User: The target is glutathione transferase from Bdelloidea.

Target sequence: MSSKGELILGYWDIRGFVEPSRLLLHYTKTPFQNKLYRIGDAPDYSREEWLKEKSTLGLDFPNLPYLIDGDLKLSQSKAILCHLGRKCNLMGKTEHETSMIEQLIDQADDLRRDLNNVCYRAINFEAVKKTFCETTLPTHLKMYDDFLTKHGKKWLLGDQLTAADFQLFEYIDCCWLLSNDTWEEYPRVLKYMKEFREVPELKKYLDGEHEKRPINGKTAKFGGAAVKHEEKKKEEKKPDTNETEAAPIEEKK

Starting minibinder: MRRRRLSDAEVRALAAELRRYYDENKGADPSLTMDDVMAYVAGFYYPDDEDAIYDLYRRLYRVLSR

Backbone model:
């Protein structure tokens, strides 16, 4: 148990891989210093703020994100999330539940990795985005929709949030920002996202700093600047079906 | 993908490869920019590591802008 004055979470001023941990800390009202490192504009992308501290923080594996919790100094975003989850009693009540949480954290990480392939590693961004949104993303969404349906729980493991929920919500939300689809085929995912945004402890942060923060770094094709949540509209009907199905047919059938 | 940082010699060799790729593909894809090529390669070499991505990008930029 470190003192609250010693908890420092360091990262770029983006959501990236540390945002699940920020959400967890805000949810639990855990005091922490949100240490933000700025990156300069293209083409230099100066990292001066980070580089002057990188080698002196006492990290065994210097990188962003990092956590300082008293004598414990960690890098690696998943290690940080799991540590904070244990510290805040959000990593399960049993070894069985803890293993389920770890599996879900890694499953959600697969989603973010697939999103990063689109945002960072596509020469033809529009073509790769189209394929992702039509194939890869639906596969992920169906798995989570089925999981939430099968287990019939409000959150991934039950009626209380765990570290896995911060990971999944964050990464699904990033995909929501990229996608033009309304996701009406995934009603449990939509319900899950809506209920997460209604968590009282999170609402101020989600409507404020979270909404303003870019999801990705500056070299990404998408999300290197803040992306606002906009109302989405259903895909319009095909014109031929719209005209031919007019009132005469509908009124008797 | 390799996680170690490239040496300056390796960066210069990579920059030469990127120039050839750009020259060979610009005609077929007029929307392609050298910035796209540098960002793609940096992200490919250091997936999910923003510090390393920025480091490689700016080092490539310095070589290629000269």

Advisor: All structures and binding outcomes here are computed predictions, untested by experiment.

User: What does D51→Y/D55→E/Y57→F do to the binder?

Advisor: It is predicted to diminish binding sharply. In the parent sequence, D51 forms salt bridges with target R47 and K54, D55 also pairs with R47, and Y57 rests against target P43 and Y45. The variant has no reliable pose. Losing D51's charge is a plausible cause, though the changes cannot be separated.

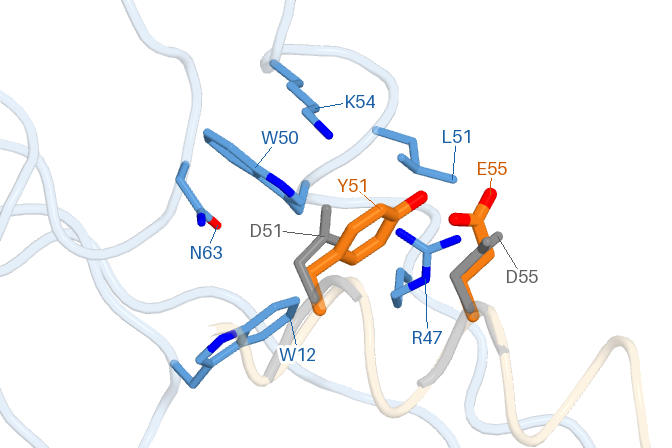
D51→Y/D55→E overlaid on the parent pose near target R47 and K54, with old side chains gray, new ones orange and target residues blue. Dashes in these pictures mark polar contacts in a single prediction; only those that persist from model to model count as bonds in the text.

User: What about V37→T/D51→G/Y57→H?

Advisor: The model finds this far less likely to bind, and cannot place it confidently. Binder V37 only grazes target I123, whereas glycine removes D51's salt bridges and its packing against target W12. Glycine may also loosen the binder's third helix.

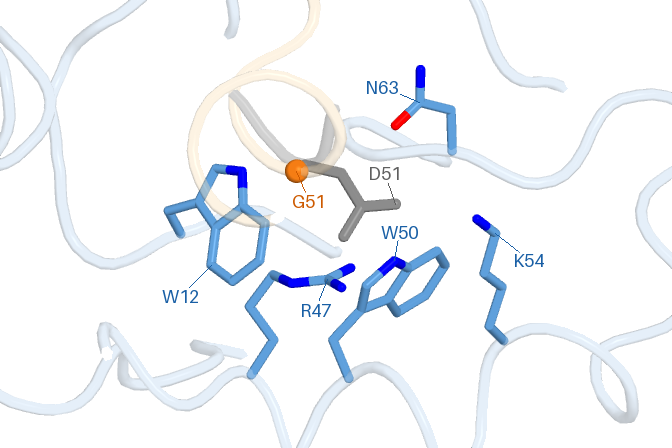
D51→G overlaid on the parent pose beside target W12, R47 and K54.

User: And D36→N/E50→Y?

Advisor: This step is predicted to be strongly deleterious. Binder D36 pairs with target K221, while binder E50 lies against target W12, I14 and Y120, hydrogen-bonding to the last. Both changes remove a negative charge and tyrosine adds bulk, but without a dependable pose, which matters most is unclear.

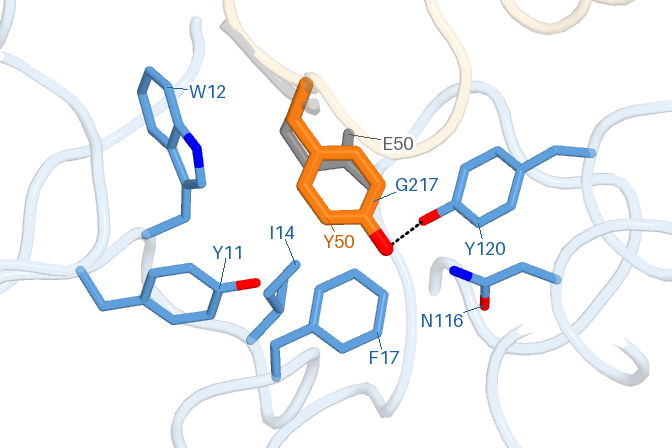
E50→Y among target W12, I14 and Y120.

User: How does P47→E/V63→A fare?

Advisor: Predicted binding falls steeply, and no convincing pose emerges. Binder P47, in a loop, only brushes target R121, and binder V63 has no lasting target contact, so the contacts do not explain this result.

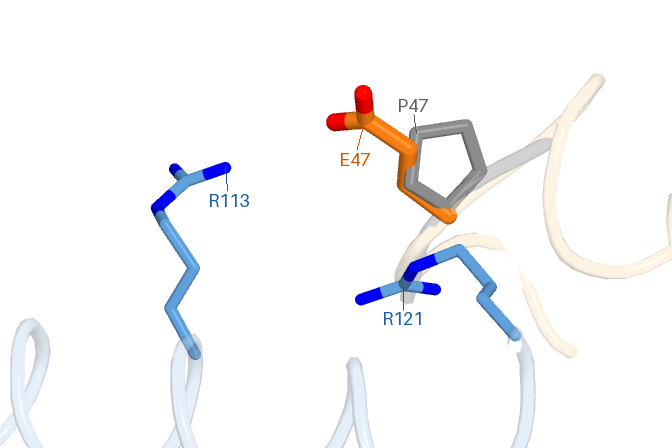
P47→E near target R113 and R121.

User: What happens with F44→H/D51→W?

Advisor: It is much less likely to bind, by the model. Binder F44 makes only glancing contact with target R121, while tryptophan at 51 puts a large neutral ring where an acid meets target R47 and K54. That mismatch may be responsible, but the variant's placement is uncertain.

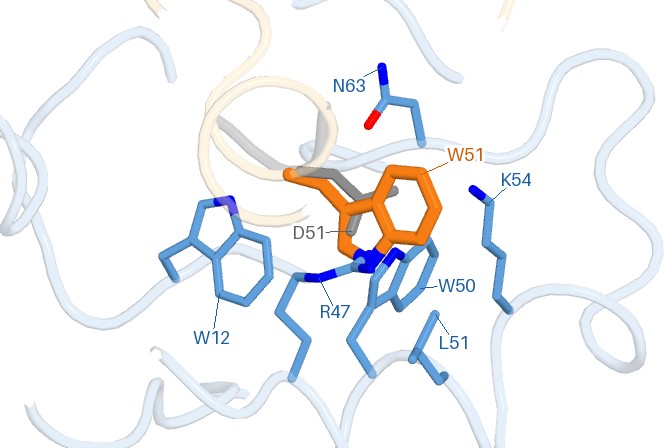
D51→W overlaid on the parent pose near target W12, R47 and K54.

User: And V41→A/Y54→L?

Advisor: This is predicted to boost binding, and it becomes the parent sequence. Binder Y54, on the third helix, packs against target I39, Y45, R47 and T219 and hydrogen-bonds to the K218 backbone. Leucine gives up target K218 and T219 but reaches W12, suggesting that a compact hydrophobic group suits this patch. Elsewhere, binder E50 loses target I14, and binder I53 loses target T219. Binder position 41 has no steady target contact in either form, though it could contribute indirectly.

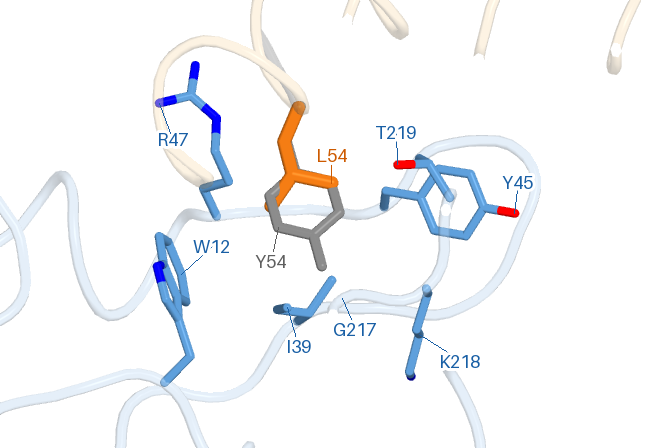
Y54→L among target W12, I39, Y45 and R47.

User: From that parent, what does P47→M/D51→E do?

Advisor: It is predicted to be highly deleterious. Binder M47 reaches target R113 and R121, and binder E51 keeps the salt bridges while adding target W50. However, binder D48 loses its hydrogen bond to target N116. The longer acid may displace the neighbouring loop, though the contacts hardly account for so large a drop.

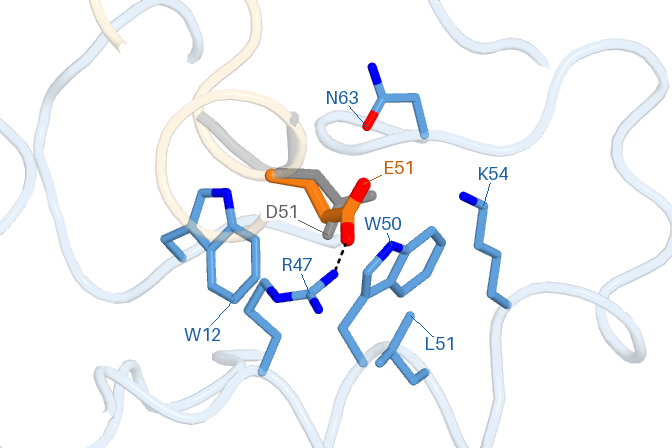
D51→E beside target R47, W50 and K54.

User: What about F44→Y/D51→E?

Advisor: The model again expects much weaker binding. The pose shifts, binder E51 loses its salt bridge to target K54, and binder Y44 finds no steady partner. Binder Y21 gains target I123, but binder D36, Y40 and D48 lose interactions with target K221, A122 and N116, respectively. D51→E is common to both steps, hinting that length matters as well as charge.

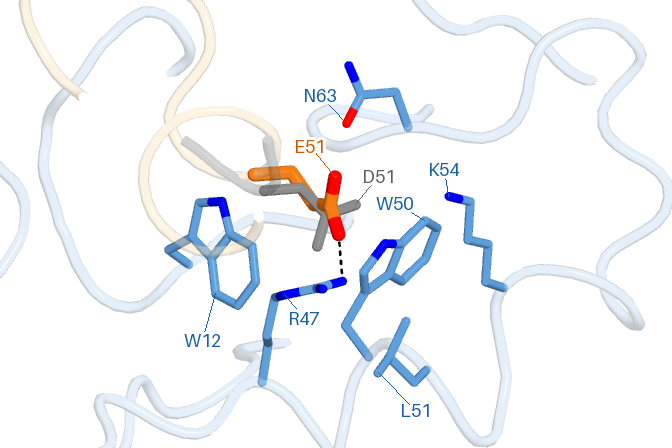
D51→E with target W12, R47, W50 and K54.

User: How about E50→F/L54→A?

Advisor: A large loss of binding is predicted, with no trustworthy pose. Phenylalanine cannot reproduce binder E50's hydrogen bond to target Y120, and alanine is probably too short to fill leucine's place against target W12, I39, Y45 and R47.

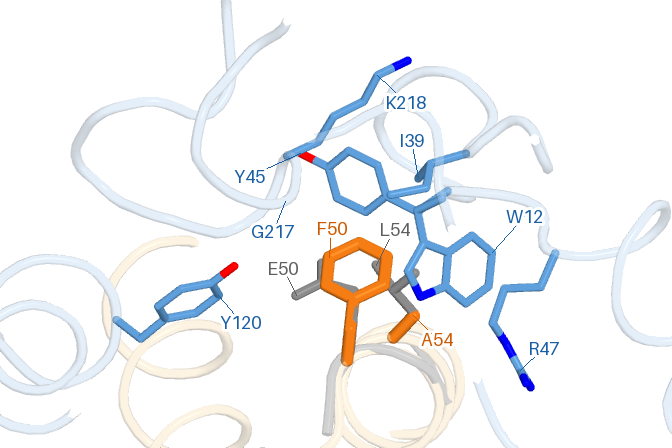
E50→F/L54→A overlaid on the parent pose near target W12, I39, Y45 and Y120.

User: What does F44→Y/P47→M/R58→G give?

Advisor: This step is predicted to be beneficial, and all three changes carry forward. Where proline only skims target R121, methionine lies along target N116, N117 and R121, perhaps helped by its flexible reach. Binder Y44 hydrogen-bonds to target R121 through its backbone, and position 58 stays marginal beside target D44. Binder Y61 gains packing against D44, while binder L54 loses target Y45. Since F44→Y and P47→M each fare badly alongside D51→E, suspicion of that glutamate grows.

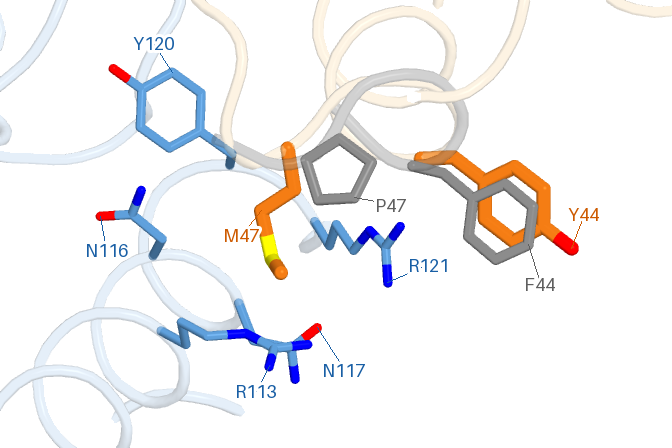
F44→Y/P47→M near target N116, N117 and R121.

User: And E50→D/D51→V?

Advisor: It is predicted to diminish binding greatly, leaving the pose unresolved. Aspartate keeps the charge at binder position 50 but may fall short of target Y120. Valine can make neither D51's salt bridges nor the hydrogen bond it now has to target W50.

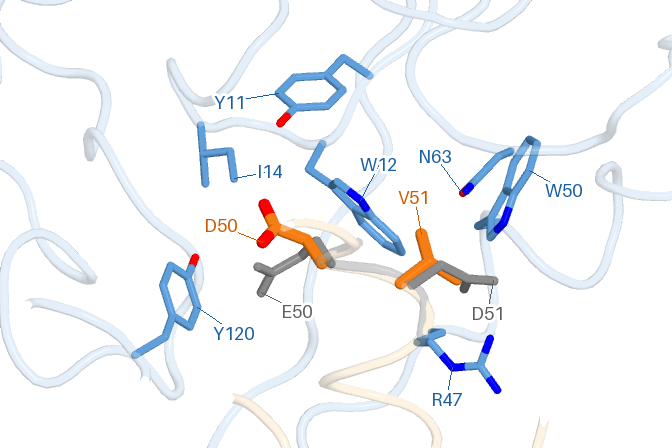
E50→D/D51→V overlaid on the parent pose near target W12, R47, W50 and Y120.

User: What comes of M47→G/L54→Y?

Advisor: The variant is less likely to bind, by the model. Tyrosine recovers its hydrogen bond to the target K218 backbone, and binder E50 gains contacts with target I14, Y120 and G217. But glycine gives up methionine's packing, and binder Y44, D51 and Y61 lose interactions with target R121, W50 and D44, respectively. These losses seem to outweigh the gains, though neither change is isolated.

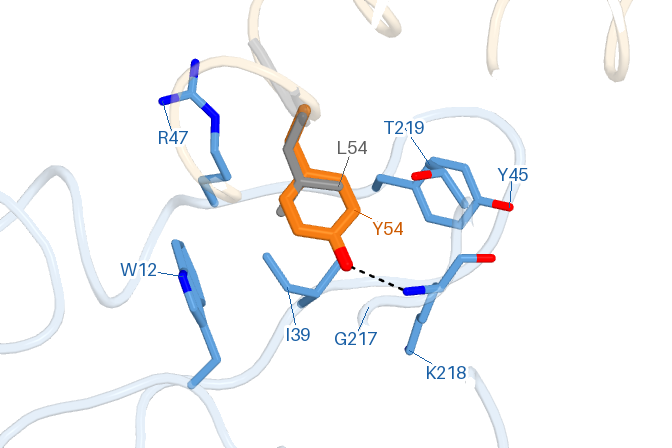
L54→Y among target I39, Y45, K218 and T219.

User: How does Y21→F/Y44→M compare?

Advisor: It is predicted to be neutral, so the parent sequence stays. Binder position 21 loses only a faint touch on target I123. Binder M44 keeps the backbone hydrogen bond to target R121 and adds packing there, so that bond appears not to need an aromatic side chain.

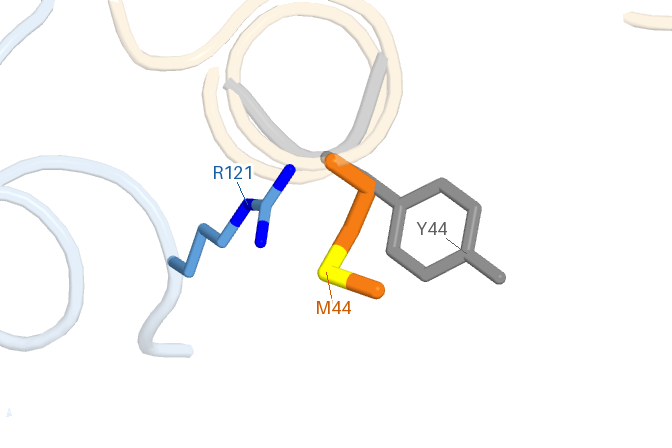
Y44→M beside target R121.

User: What about E50→W/L54→W?

Advisor: The prediction is severely deleterious, with no credible pose. Binder E50 and L54 sit about a helical turn apart, both against target W12 and I39. Two indole rings probably overcrowd that space, and the carboxylate that bonds to target Y120 is gone.

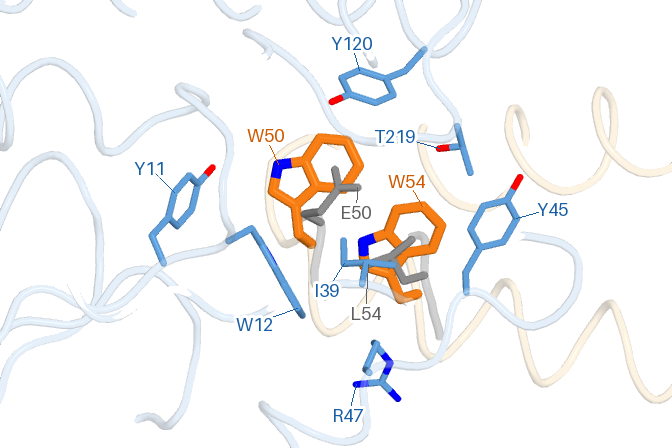
E50→W/L54→W near target W12, I39, Y45 and Y120.

User: And E17→R/I53→L?

Advisor: This is predicted to boost binding and becomes the parent sequence. On the binder's first helix, E17 has no steady target partner, whereas arginine hydrogen-bonds to the backbone of target P248. Binder L14, Y21 and Y40 also gain contacts along that stretch, at target I249, A246 and A247. Leucine at 53 keeps target Y120 and adds T219, although binder L54 loses target W12. The broader interface may explain the gain, but either change could be responsible.

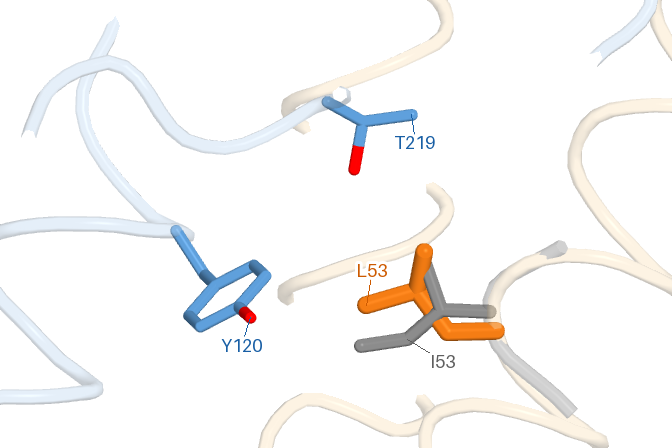
I53→L beside target Y120 and T219.

User: Which design is best overall?

Advisor: The one carrying E17→R/V41→A/F44→Y/P47→M/I53→L/Y54→L/R58→G. It is predicted to bind far better than the start, with a confidently modelled interface.

Final sequence: MRRRRLSDAEVRALAARLRRYYDENKGADPSLTMDDVMAYAAGYYYMDDEDALLDLYGRLYRVLSR

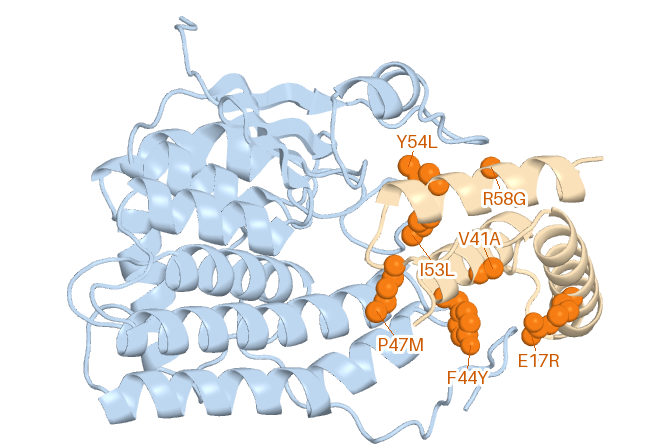
The whole final complex, with the target pale blue, the binder pale orange and side chains that differ from the start as orange spheres.

User: What does this target want from a binder?

Advisor: The predictions favor acids of particular lengths at the start of the binder's third helix: glutamate at 50 for target Y120, and aspartate at 51 for target R47 and K54. Binder D36, D48 and D55 add salt bridges to target K221, R113 and R47, respectively.

Around these, they favor medium-sized hydrophobic side chains: methionine at 47 against target N116, N117 and R121, leucine at 53 against target Y120 and T219, and leucine at 54 against target I39, Y45 and R47. Binder Y40, Y57 and Y61 supply aromatic packing, and binder R17 reaches the target's C-terminal stretch. Binder position 44 appears to accept tyrosine or methionine.

They disfavor replacing binder E50 or D51, even with the other acid, and more tentatively glycine or glutamate at 47 and alanine or tryptophan at 54. Because every step combines changes, these preferences for individual positions remain inferences.